Researcher: The target is a RidA family protein from Nocardioides: MEKKAFGPASPAPYSGGVISGDLVFVSGQVGKDPESGETAESVADQTAAALENLKAVLADAGLDLGDVVKTTVFLTDVTTIDEMNAVYRAAFPEPLPCRSTIGVAGLPAPEFKVEIEAVARARS

The starting binder is: DEIDERLEREAERIAREYDFVIVEARHENEGGVQALLFFAVDPDGNRYQVAVIYKDGKIRYYLFRLN

Modeller: All structures and binding outcomes here are computed predictions, not measurements.

Researcher: How does a mutant with E to F at position 28, Q to N at 49 and I to V at 53 stack up against the start?

Modeller: Ahead on predicted binding, so it becomes the working design. F28 keeps target R89 and adds A86, while the shorter N49 keeps its hydrogen bond to target A90's backbone but loses F92's. V53 retains target A86 and releases V87. No single substitution can take the credit.

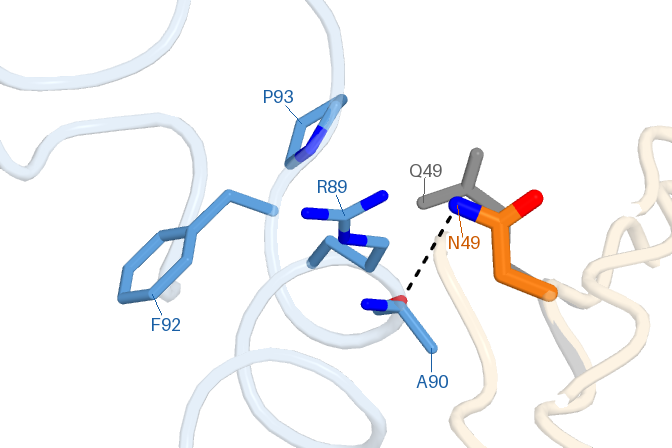
Q to N at position 49 near target R89, A90 and F92, with the old side chain gray, the new orange and target residues blue. The close-ups each come from a single predicted structure, whose polar contacts are dashed; the text counts only contacts that most of the models share.

Researcher: Does A to S at position 35 improve binding?

Modeller: Yes, predicted binding rises, and S35 is kept. On strand 2, alanine grazes target A86 and serine also grazes R89, which hardly explains the gain.

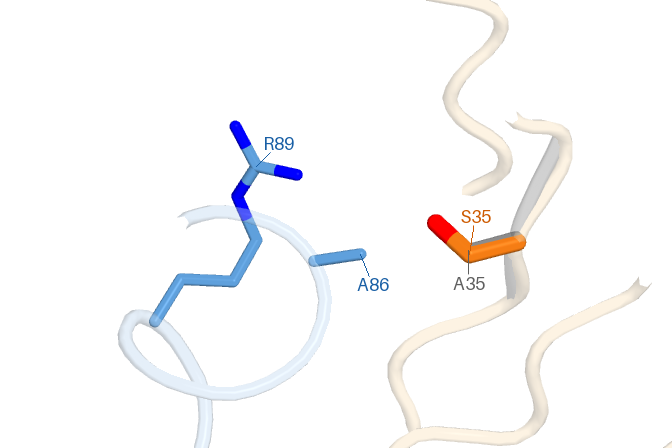
A to S at position 35, near target A86 and R89.

Researcher: Would L to M at position 37, A to K at 51 and L to M at 63 bind better or worse?

Modeller: Far worse, by prediction, and no reliable pose emerges. Binder L37 had rested against target R89 and A90, and L63 skimmed target E52. Binder A51 lies beside target A86, V87 and A90, where a long, charged lysine may not fit.

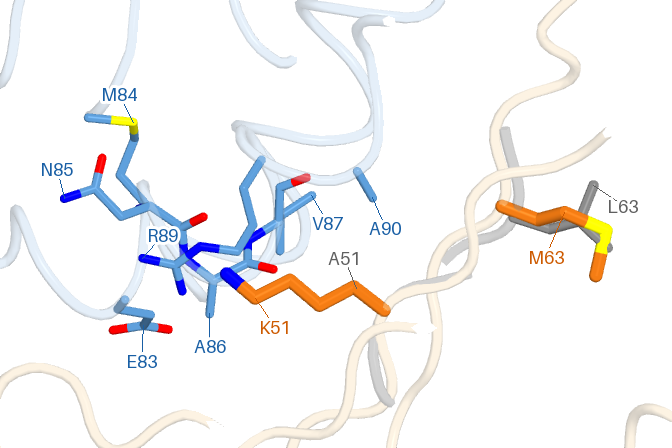
L to M at position 63 and A to K at 51, overlaid on the earlier pose, with target A86, V87 and A90.

Researcher: With E to D at position 30, Y to L at 62 and R to F at 65, do we lose affinity?

Modeller: Yes, predicted affinity falls sharply. The mutant cannot be placed confidently, so the cause is uncertain. The original residues supplied a salt bridge to target R89 and hydrogen bonds to target D45 and K55, respectively.

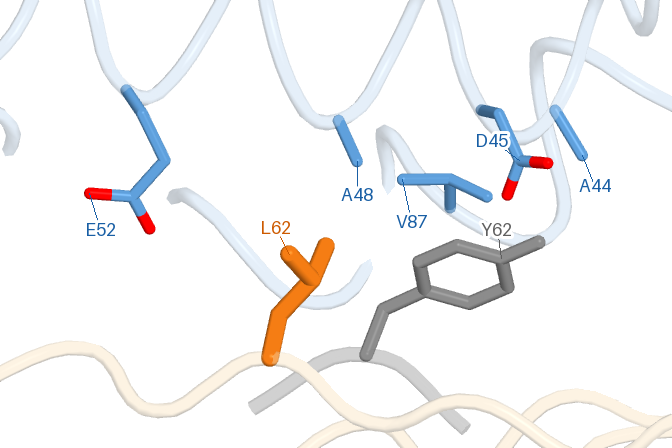
Y to L at position 62, near target D45, A48 and V87.

Researcher: Would R to A at position 6, F to K at 39, R to K at 60 and L to K at 63 help or hurt?

Modeller: They help predicted binding, and all carry forward. The contacts don't show why: K60 preserves the salt bridge to target D45, position 63 still skims target E52, and the others make no lasting contact.

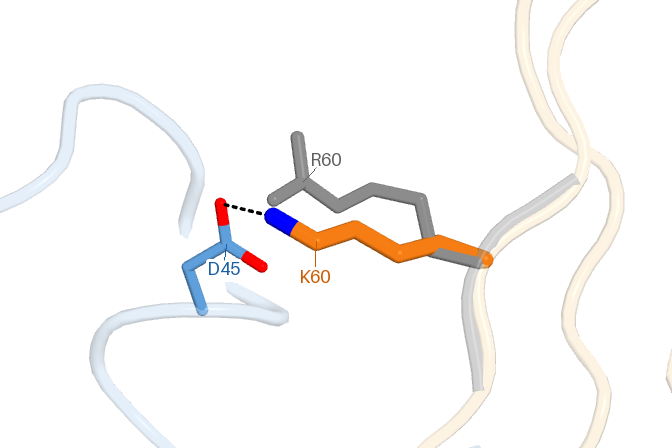
R to K at position 60, near target D45.

Researcher: How do E to S at position 30, Y to M at 62, F to Y at 64 and R to Q at 65 compare with the working design?

Modeller: Far behind in modelled binding. S30 trades the salt bridge with target R89 for a hydrogen bond to D82, and the bonds from positions 62 and 65 to target D45 and K55 disappear. Binder F64 had nestled among target A48, L51, E52, V87, A90 and A91; tyrosine keeps only A90 and A91.

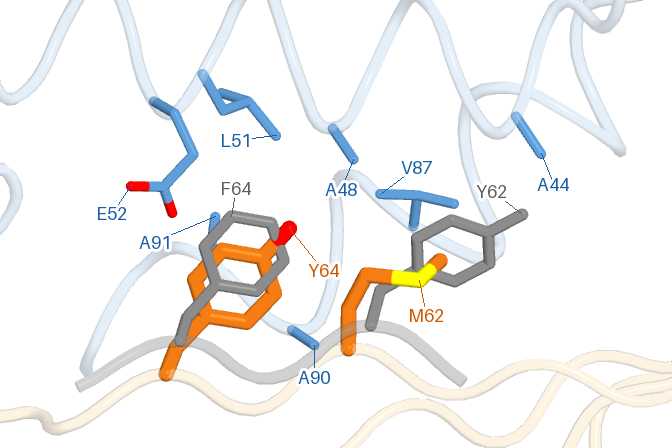
F to Y at position 64 and Y to M at 62, near target A48, L51 and V87.

Researcher: Do L to K at position 37, K to Y at 60 and F to A at 64 improve binding?

Modeller: No, predicted binding is much worse, with no dependable pose. Alanine probably cannot fill the space beside target L51 and V87, tyrosine cannot salt-bridge target D45, and lysine may repel target R89.

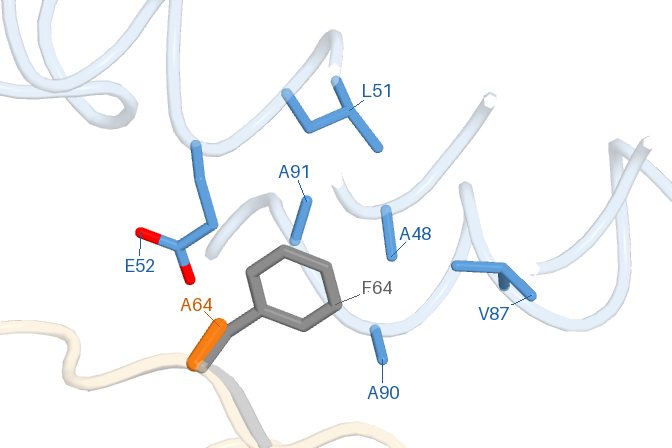
F to A at position 64, overlaid on the earlier pose near target A48, L51 and V87.

Researcher: Would I to V at position 14 bind better or worse?

Modeller: Neither; the prediction is about the same, so I14 stays. Neither side chain on helix 1 steadily touches the target.

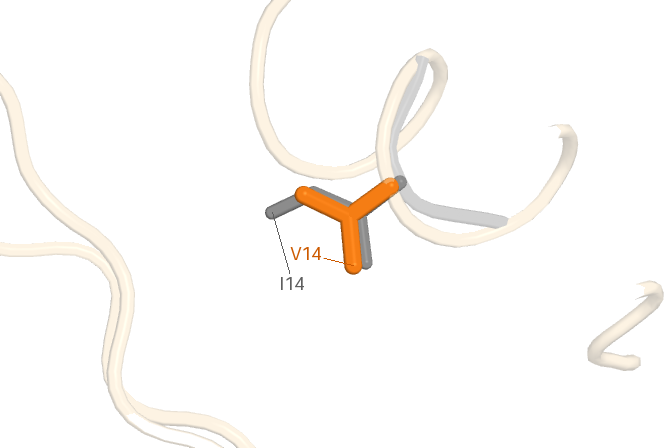
I to V at position 14, with no target residue close enough to draw.

Researcher: If we change R to E at position 26, do we lose affinity?

Modeller: No, predicted affinity holds, though R26 is retained. This strand 1 position has no persistent target contact with either charge.

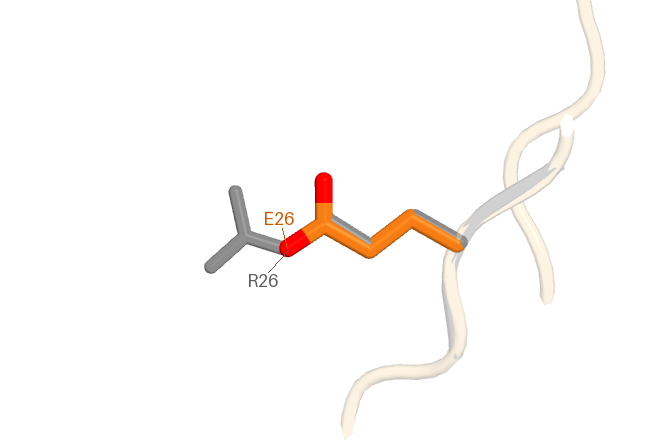
R to E at position 26, with no target residue in drawing range.

Researcher: Would L to Q at position 37, K to Y at 60 and R to D at 65 help or hurt?

Modeller: They hurt predicted binding. Q37 hydrogen-bonds to target A86's backbone but leaves A90, and Y60 loses the salt bridge to target D45. D65 keeps the bond to target K55, which uses the binder's backbone.

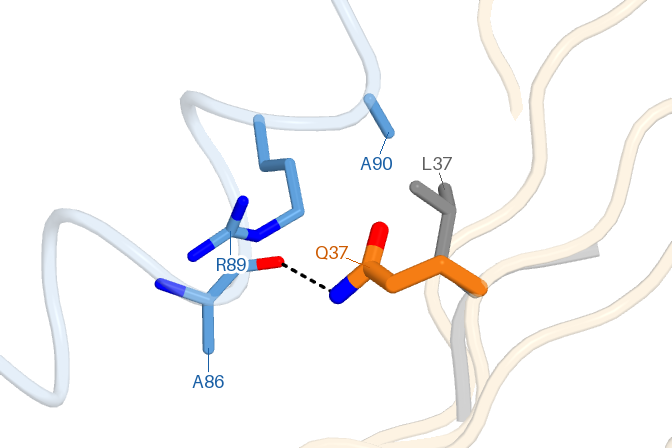
L to Q at position 37, near target A86, R89 and A90.

Researcher: How do E to M at position 30, V to I at 33, K to R at 55 and F to Y at 64 stack up?

Modeller: Far behind in predicted binding. Binder I33 and R55 preserve their contacts, but M30 cannot salt-bridge target R89. Y64 again holds only target A90 and A91, perhaps because its hydroxyl is costly to bury, and binder R65 loses target K55.

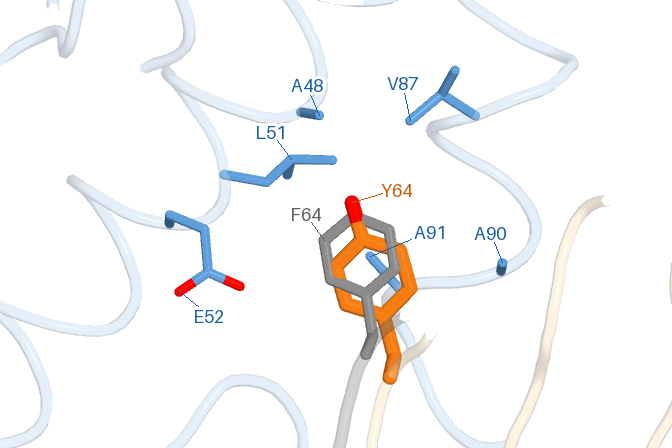
F to Y at position 64, near target L51, V87 and A91.

Researcher: Do Y to F at position 62, F to H at 64 and R to K at 65 strengthen binding?

Modeller: No, computed binding drops steeply. F62 lacks the hydroxyl that bonded to target D45, the more polar H64 retains only target A90 and A91, and K65 lets go of target K55.

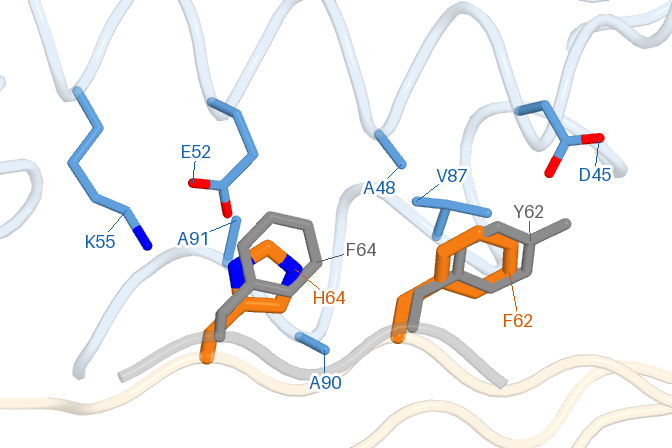
F to H at position 64 and Y to F at 62, near target D45, A48 and V87.

Researcher: Would N to R at position 49, Y to F at 62, F to Y at 64 and R to Q at 65 bind better or worse?

Modeller: Much worse, as modelled. R49 adds a hydrogen bond to target R89's backbone, but strand 4 loses hydrogen bonds to target D45 and K55, along with much of position 64's packing.

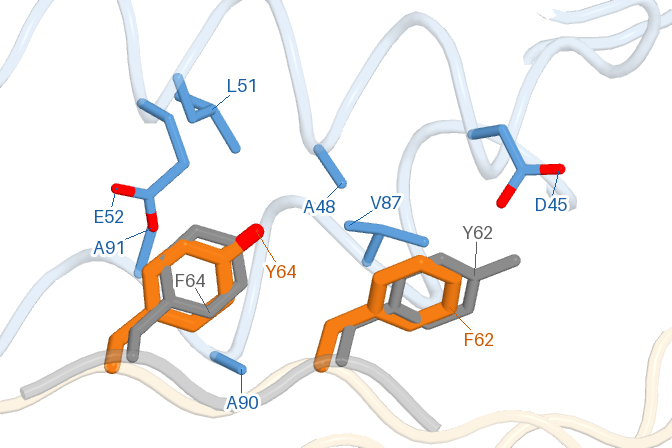
F to Y at position 64 and Y to F at 62, near target D45, L51 and V87.

Researcher: Does G to F at position 31 cost affinity?

Modeller: Yes, expected affinity falls. Both residues merely brush target D82, so contacts don't explain it. This loop may need glycine's backbone flexibility.

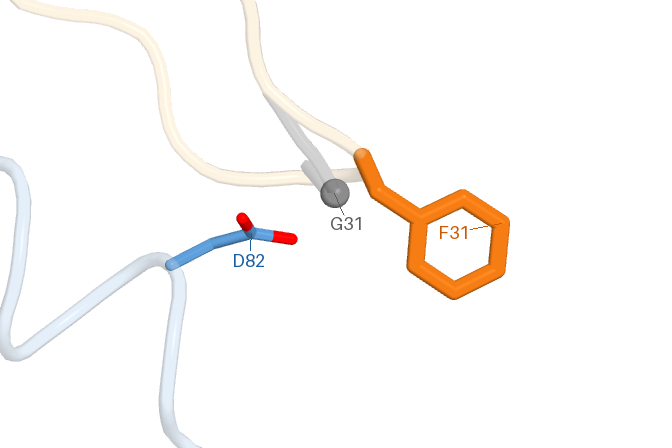
G to F at position 31, near target D82.

Researcher: Would F to Y at position 28, V to E at 33, L to D at 37 and Y to E at 62 help or hurt?

Modeller: They hurt predicted binding badly, leaving no trustworthy pose. Binder V33 had lain against target D82 and E83, and Y62 against target D45, so acids there may be repelled. D37 also replaces a nonpolar partner of target A90.

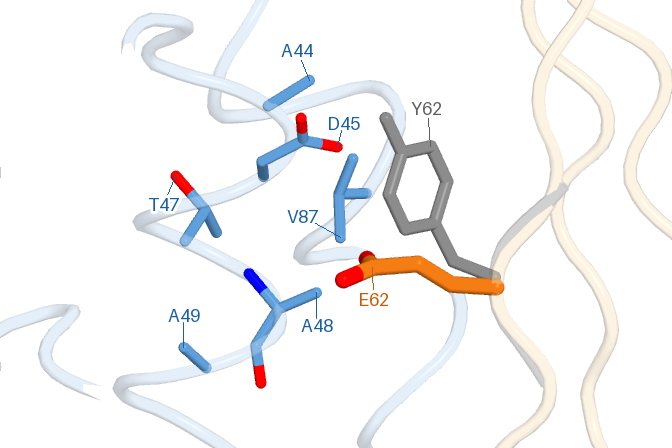
Y to E at position 62, overlaid on the earlier pose near target D45, A48 and V87.

Researcher: Where do G to N at position 31, V to P at 33, A to L at 51 and F to Y at 64 stand?

Modeller: Far behind the working design in predicted binding. N31 meets target D82 as P33 leaves it, and L51 of the binder presses against target A86 and V87. However, Y64 again sheds much of its packing, and binder E30 loses its salt bridge to target R89.

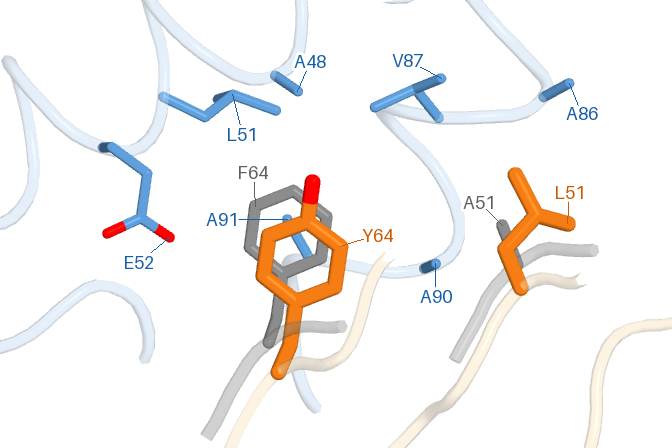
F to Y at position 64 and A to L at 51, near target A86, V87 and A90.

Researcher: Does Y to W at position 54 improve binding?

Modeller: No, predicted binding stays about level, and Y54 remains. Neither ring on strand 3 consistently reaches the target.

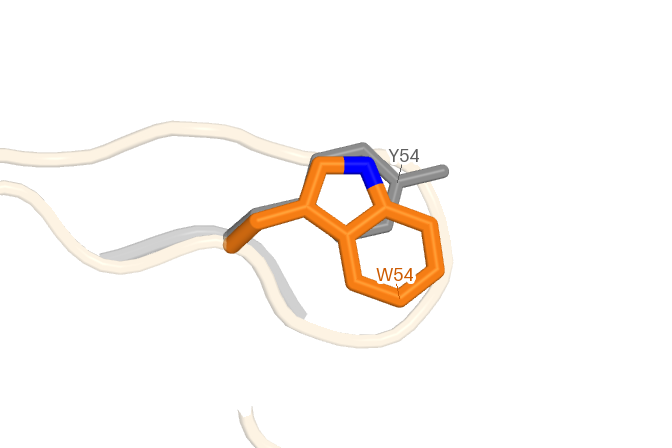
Y to W at position 54, with no target residue near enough to show.

Researcher: Would V to W at position 50 bind better or worse?

Modeller: Worse, in the prediction. Either residue only grazes target A90, but binder L37 loses contact with target R89, so the added bulk on strand 3 may disturb the sheet's fit.

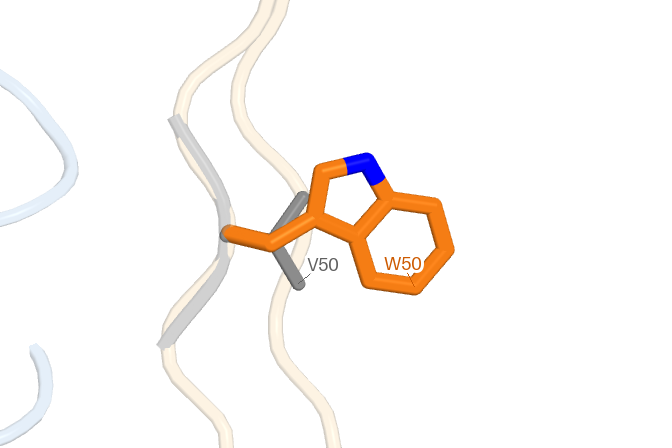
V to W at position 50, with no target residue close enough to draw.

Researcher: With I to K at position 22, F to E at 28, L to R at 37 and N to Q at 49, do we lose affinity?

Modeller: Yes, modelled affinity falls. E28 gains a salt bridge to target R89, but R37 puts a positive charge beside that same arginine, possibly offsetting it. Q49 keeps target A90, and position 22 stays off the interface.

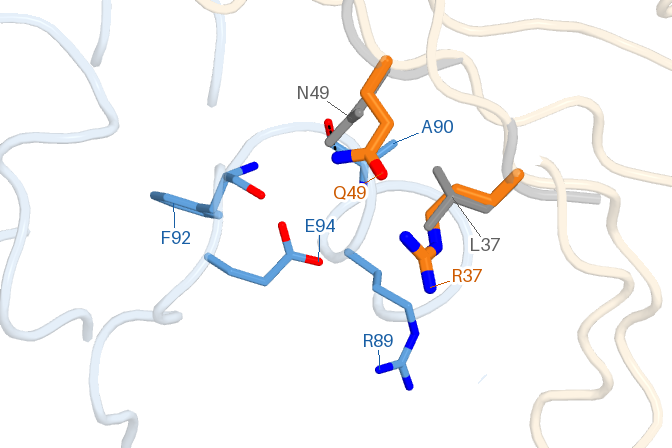
N to Q at position 49 and L to R at 37, near target R89 and A90.

Researcher: Which design is best overall?

Modeller: The working design carrying A6, F28, S35, K39, N49, V53, K60 and K63. It has a confidently modelled interface and is predicted to bind far better than the start: DEIDEALEREAERIAREYDFVIVEARHFNEGGVQSLLFKAVDPDGNRYNVAVVYKDGKIKYYKFRLN

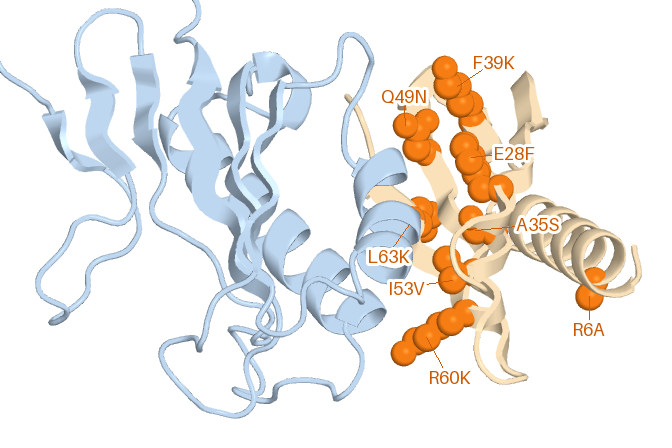
The final complex, target pale blue and binder pale orange, with side chains that differ from the start as orange spheres.

Researcher: What does this target want from a binder?

Modeller: The predictions favor a sheet with a nonpolar center laid against the target's helices. Binder F64 supplies a plain aromatic ring beside target A48, L51 and V87, and Y62 a ring whose hydroxyl reaches target D45. Nonpolar F28, L37 and V53 on the binder cover target A86, R89 and A90, while V33 rests against target D82 and E83.

Around that center, they favor complementary charges: binder E30 with target R89, binder K55 with target E83, and binder K60 with target D45. Binder N49 and the backbone of R65 add hydrogen bonds, and serine is preferred to alanine at 35.

They argue against bulky aromatics at binder positions 31 and 50. Every mutant replacing L37, Y62 or F64 also falls behind, even with tyrosine at 64. Those substitutions always come with others, so their individual costs are unknown, but the predictions favor keeping all three residues.